Nanobody replacements against a bacterial cytidyltransferase-related enzyme

A phenylalanine on one of the target's helices was the most distinctive residue of this site, an aromatic ring lying among isoleucines and charged side chains. The target was a bacterial cytidyltransferase-related enzyme, and the binder was a nanobody of 112 residues. All structures and outcomes here were computed, so each change in binding is a prediction that no measurement has tested.

Target sequence: MTTAITFGAFDLLHYGHLRLLARMAEMASHVIVGLATDEVIMACGKAAPFYRFEIRQEMLLHTCYVNQVLRHGSAIDGGGRVKIIQEKIDFVQSHQVNLVVMGSDWRGEYDFLKPYCDVCYLERTPDISTTKIKQQLSGAVMAD

Starting nanobody: EVQLVESGGGLVQAGGSLRLSCVASGITISDDALAWYRQPPGNERDWVATIIDEMPTYADSVKGRFTVSRDNAKNTLYLQMNSLEPEDTATYYCWDLDYQIWGQGTLVTVSS

Predicted starting complex, target first:
Amino acid sequence: MTTAITFGAFDLLHYGHLRLLARMAEMASHVIVGLATDEVIMACGKAAPFYRFEIRQEMLLHTCYVNQVLRHGSAIDGGGRVKIIQEKIDFVQSHQVNLVVMGSDWRGEYDFLKPYCDVCYLERTPDISTTKIKQQLSGAVMAD
Amino acid sequence: EVQLVESGGGLVQAGGSLRLSCVASGITISDDALAWYRQPPGNERDWVATIIDEMPTYADSVKGRFTVSRDNAKNTLYLQMNSLEPEDTATYYCWDLDYQIWGQGTLVTVSS
Repeated sequence: MTTAITFGAFDLLHYGHLRLLARMAEMASHVIVGLATDEVIMACGKAAPFYRFEIRQEMLLHTCYVNQVLRHGSAIDGGGRVKIIQEKIDFVQSHQVNLVVMGSDWRGEYDFLKPYCDVCYLERTPDISTTKIKQQLSGAVMAD
Repeated sequence: EVQLVESGGGLVQAGGSLRLSCVASGITISDDALAWYRQPPGNERDWVATIIDEMPTYADSVKGRFTVSRDNAKNTLYLQMNSLEPEDTATYYCWDLDYQIWGQGTLVTVSS
């Protein structure tokens, strides 16, 4: 059994996300998403996600590609800071992950996982992102 | 203000050694996951080494030649580079992975 993991928010799930997950499913028999909690996303200075964690998880599990979702953002140190880097390593080790797959915008940034498993960066689907969807929806409202 | 400032780069002949420093201000890095990356001229940024809870890990290309360490009293991350090769020529960056903050980089040039 080959296990792959990817990390992210997967907010406003779109066809770019699905293409990444489909490519992961071609590379591995078990596909895990380390899904960022709402708290982790906001702690990194980003706006609250459009869909809360439970909805993002539900949407992912209804794809034909994702076998498992892990809550990513539960490890907190004595100062209240989330230990997200150690949690990623813990997930890779505890789930016997063979491969980490990230979109190419993250190239190099997950290489700290290379001592534990293979790391792969896949070219993103052009012209799609959650940000672009939100921008287009704002413009579409004005057009109607 | 949170800053990471690298120093110790310079010109060195192949086979030589350099020690890079990364001094943090505005944060305490003692419990953080820290890394060194490098960007060779005209290329993408490559991972070099990571240190977490005093446990270092290294890219295959630098194992046995480079040593990462941390001095918590000085709030400083180090990279000891030995047996330098021209292929090690790059701008070296420190990165606090927990805060997701990069330093400005220090240039290392290894001549033959």

Residues are numbered sequentially along each chain, without an antibody numbering scheme. In the starting model, the target's Phe112 met the binder's Trp47, Thr50 and Leu97, while the target's Ile85 met Ala33 and Leu97. The binder's Asp32 and Glu44 formed salt bridges with the target's Arg81 and Arg107, respectively. Each round made one replacement in the current lead, the best design up to that point.

In the first round, the A33G change hurt predicted binding. The binder's Ala33, in CDR1, had rested its methyl group against the target's Ile85, and the glycine variant could not be placed on the target with confidence. Glycine removes that methyl and loosens the backbone, either of which might have cost the fit.

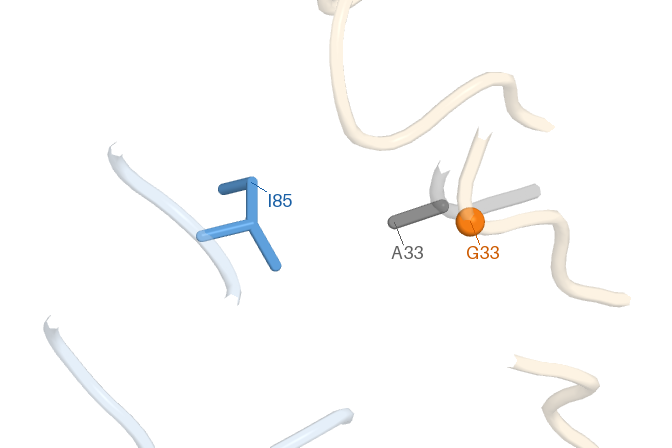
A33G beside the target's Ile85, with the old side chain in gray, the new one in orange and target residues in blue. In every panel, a dashed line is a polar contact in that particular model; the text goes by what most predictions agree on, which may be fewer bonds.

With L97R swapped in, the nanobody ended up a weaker predicted binder. Its Leu97, in CDR3, had lain against both Ile85 and Phe112 of the target. Arginine left no reliable pose, plausibly because it brought a charge to a hydrophobic patch.

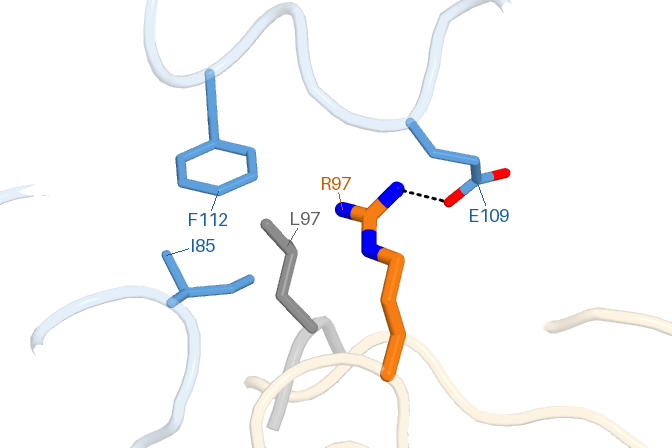
L97R with the target's Ile85, Glu109 and Phe112.

For A33Y, computed binding went down. The small alanine that had touched the target's Ile85 became a large aromatic residue, and the binding position became uncertain. Since glycine had also fared worse, the site seemed to want a side chain but to have little room for one.

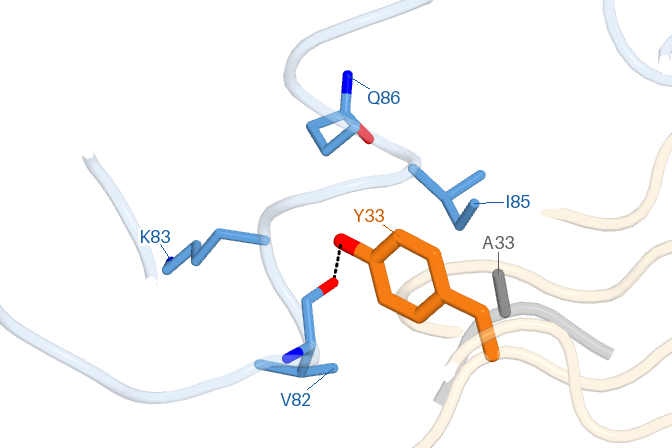
A33Y with the target's Val82, Lys83, Ile85 and Gln86.

The I52M change seemed to hurt in the prediction. The binder's Ile52, in CDR2, had only grazed the target's Ile85, Gln86 and Ile89. Methionine gave no dependable complex, so its longer, unbranched chain apparently did not turn those glancing contacts into a snug fit.

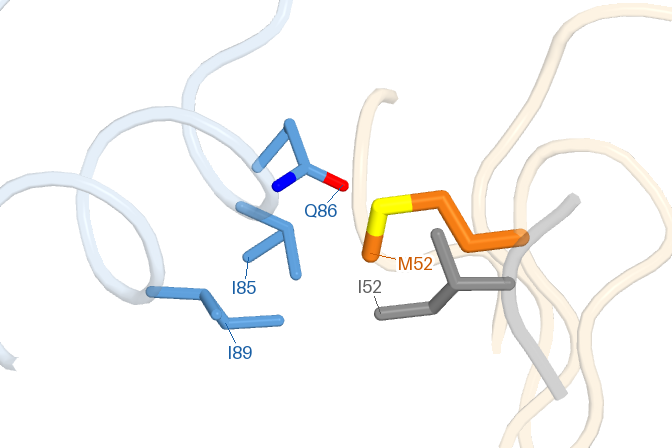
I52M with the target's Ile85, Gln86 and Ile89.

The L97V change weakened modelled binding. Leucine had reached the target's Ile85 and Phe112 together, whereas valine yielded no trustworthy pose. Valine is also hydrophobic but is shorter and branches nearer the backbone, which suggested that reach and shape mattered as well as polarity.

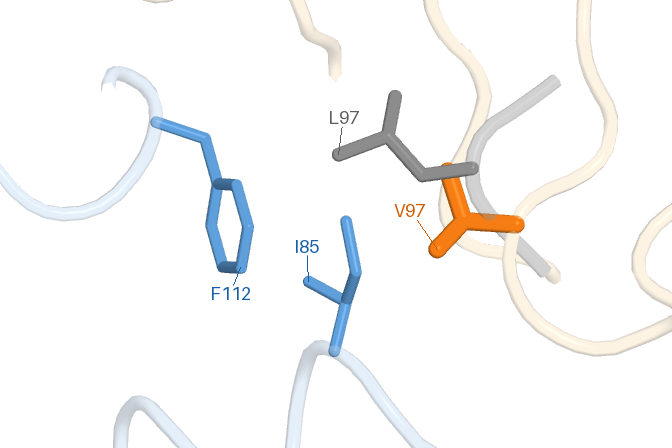
L97V with the target's Ile85 and Phe112.

Swapping in I52V produced a stronger predicted binder, which became the current lead. Where isoleucine had brushed the target, valine settled against its Ile89. Elsewhere, the binder's Thr28 gained a backbone hydrogen bond to the target's Arg81, and the target's Lys83 gained a salt bridge with Asp32 and a contact with Asp98. Taken with the methionine result, this suggested that a compact side chain let the surfaces sit together more closely.

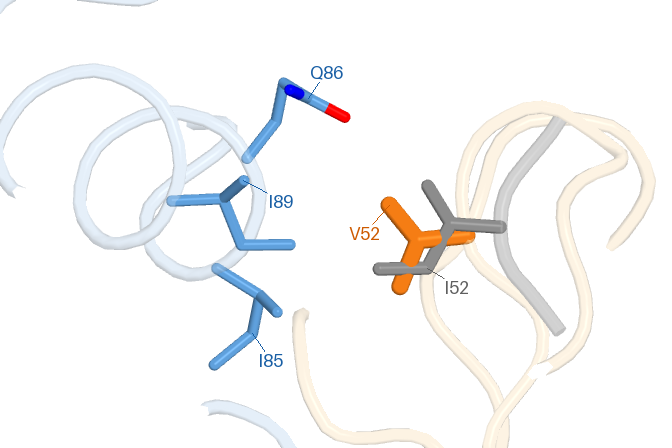
I52V with the target's Ile85, Gln86 and Ile89.

When L97R was tried again, now alongside Val52, predicted binding went down sharply. Leucine's contacts with the target's Ile85 and Phe112 again gave way to an uncertain pose. The change in CDR2 had apparently made this patch no more welcoming to a charge.

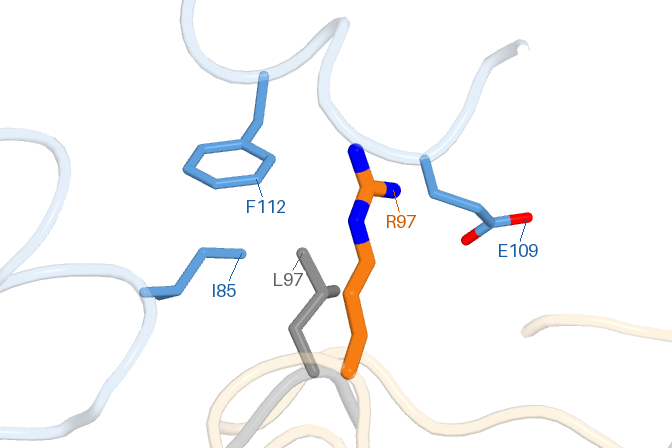
L97R in the Val52 design, with the target's Ile85, Glu109 and Phe112.

The A33M change seemed to hurt badly in the model. Methionine, replacing the alanine against the target's Ile85, left the nanobody without a convincing position. Even a flexible hydrophobic chain failed here, which supported the inference that space was tight.

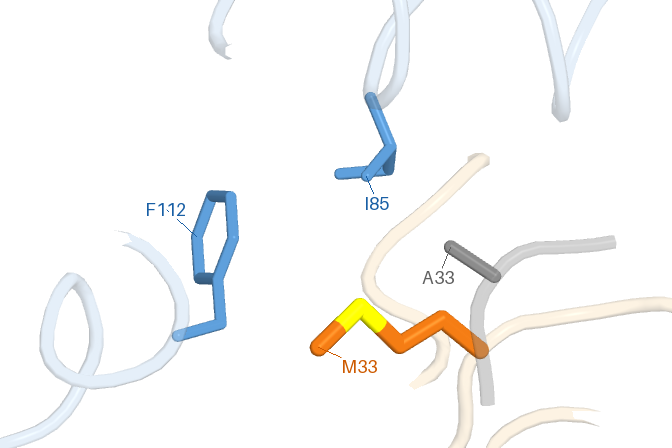
A33M with the target's Ile85 and Phe112.

The P56L change was about neutral for predicted binding and was not kept. Neither proline nor leucine at this CDR2 position touched the target consistently, yet the pose shifted. The binder's Trp47 moved from the target's Asp111 and Phe112 to Gly108 and Glu109, Tyr37 gained a hydrogen bond to Glu109, and Thr57 lost the target's Pro115. The gains and losses may have cancelled.

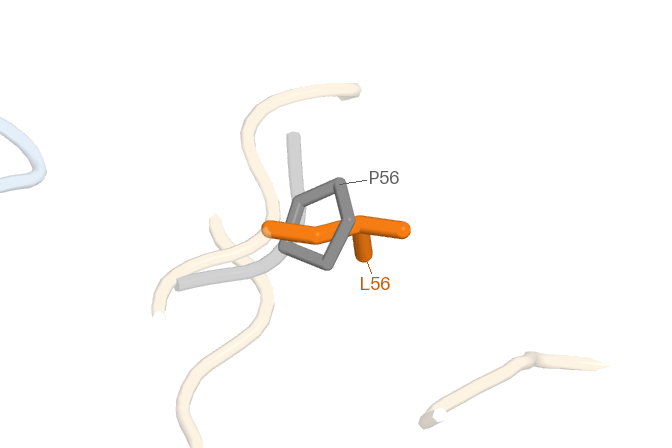
P56L with the old binder laid onto the new pose and no target residue near enough to be drawn.

With D98E swapped in, the nanobody was expected to bind much like the current lead, which stayed in place. Its Asp98, in CDR3, had touched the target's Lys83 and Ile85, formed a salt bridge with Lys83, and hydrogen-bonded to the backbone of Ile84 and Ile85. The longer glutamate simply lay against Val82 and Ile85. The binder's Val52 gained the target's Gln86, while Asp32 lost its bridge to Lys83. Giving up these polar contacts cost little, so they were probably dispensable.

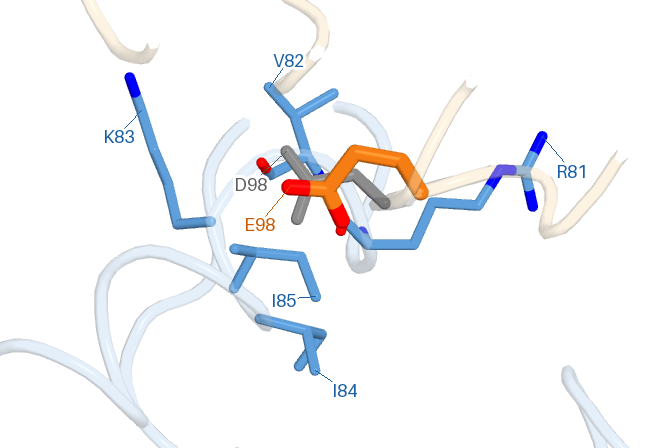
D98E with the target's Arg81, Val82, Lys83, Ile84 and Ile85.

For L97D, computed binding fell steeply. A short, charged side chain replaced the leucine against the target's Ile85 and Phe112, and no credible pose emerged. Both signs of charge had now failed here, consistent with the cost of taking a charged group out of water and setting it against hydrocarbon.

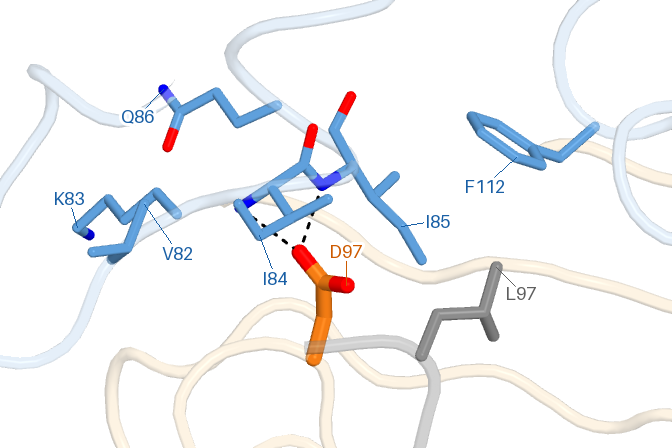
L97D with the target's Val82, Lys83, Ile84, Ile85, Gln86 and Phe112.

The T50I change seemed to hurt modelled binding. The binder's Thr50, in CDR2, had sat against the target's Phe112, and isoleucine left the placement unresolved. Extra bulk or the missing hydroxyl could have been responsible, but the contacts did not say which.

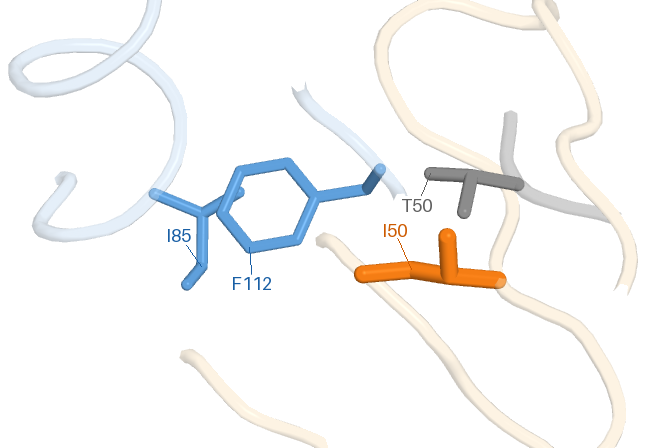
T50I with the target's Ile85 and Phe112.

The Q100R change helped predicted binding and joined Val52 in the current lead. The binder's Gln100, in CDR3, had touched the target's Ile84. Arginine instead lay against the target's Trp106 and formed a salt bridge with Glu109. Its long chain and flat, positive tip suit an aromatic ring beside an acid, which probably explained the gain. Val52 also picked up the target's Gln86, although the Thr28 bond to Arg81 and the Asp32 and Asp98 contacts with Lys83 were lost.

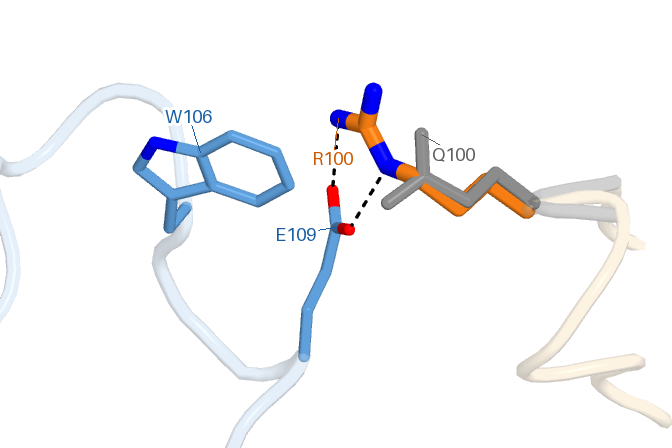
Q100R with the target's Trp106 and Glu109, the old binder laid onto the new pose.

Swapping in D98Y gave a stronger predicted binder, and it became the current lead. By this stage the binder's Asp98 had been touching the target's Arg81 and making a backbone hydrogen bond to it. Tyrosine lost that bond but lay against both Arg81 and the target's Cys44. The binder's Asp32 and Tyr99 also gained contact with Arg81, and Asp31 formed a hydrogen bond, backbone to backbone, with the target's Val82. Since glutamate had changed little earlier, a broad ring seemed more useful here than a negative charge.

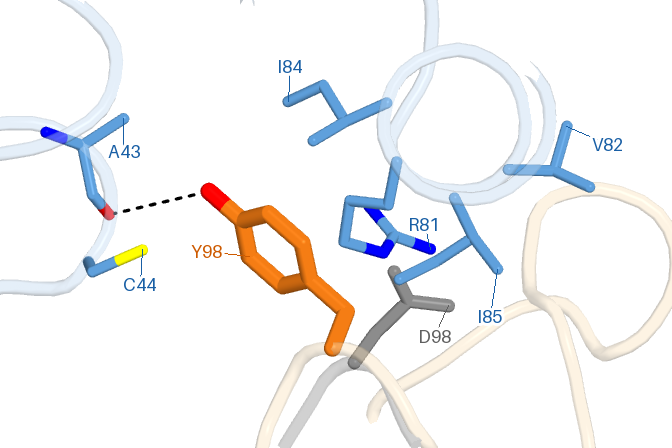
D98Y with the target's Ala43, Cys44, Arg81, Val82, Ile84 and Ile85.

For D53N, predicted binding stayed roughly put, and the replacement was not adopted. The binder's Asp53, in CDR2, had skimmed the target's Val82 and Lys83, while asparagine rested on Val82. Neither the lost charge nor the firmer contact appeared to count for much.

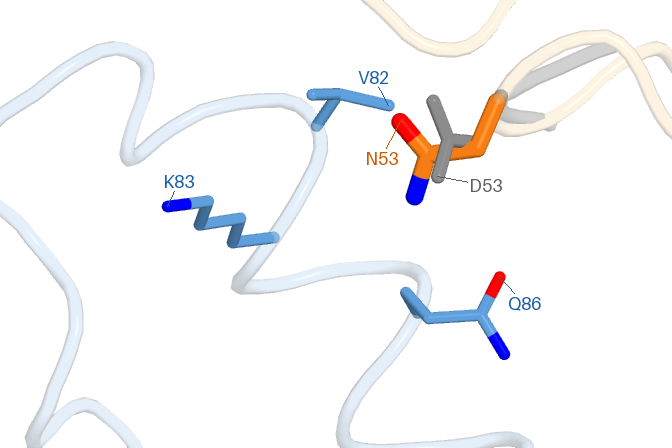
D53N with the target's Val82, Lys83 and Gln86.

The best design overall carried I52V, D98Y and Q100R. It was predicted to bind far better than the starting nanobody, and its interface was modelled with confidence.

Final nanobody: EVQLVESGGGLVQAGGSLRLSCVASGITISDDALAWYRQPPGNERDWVATIVDEMPTYADSVKGRFTVSRDNAKNTLYLQMNSLEPEDTATYYCWDLYYRIWGQGTLVTVSS

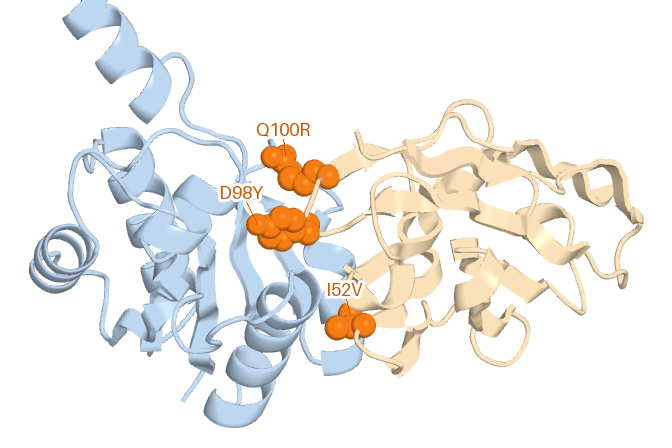
The final complex, with the target in pale blue, the binder in pale orange and the side chains that differ from the start as orange spheres.

The predictions favored a closely fitted cover for the target's Ile85 and Phe112, with leucine at binder position 97, alanine at 33 and threonine at 50. They disfavored charge or a shorter branch at 97, glycine or bulk at 33, and isoleucine at 50. At 52, compact valine suited the target's Gln86 and Ile89, while methionine fared worse than the original isoleucine.

The final model also kept binder contacts whose residues were never varied: Trp47 on the target's Asp111, Phe112 and Pro115, Thr57 on Pro115, Tyr37 on Gly108, Trp95 on Glu109, and Asp32 and Tyr99 on Arg81. The replacements at binder positions 53 and 56 offered little, and salt bridges to the target's Lys83 appeared expendable. Around the hydrophobic center, the predictions favored tyrosine at 98 against the target's Cys44 and Arg81, and arginine at 100, where it could meet the target's Trp106 and Glu109 together.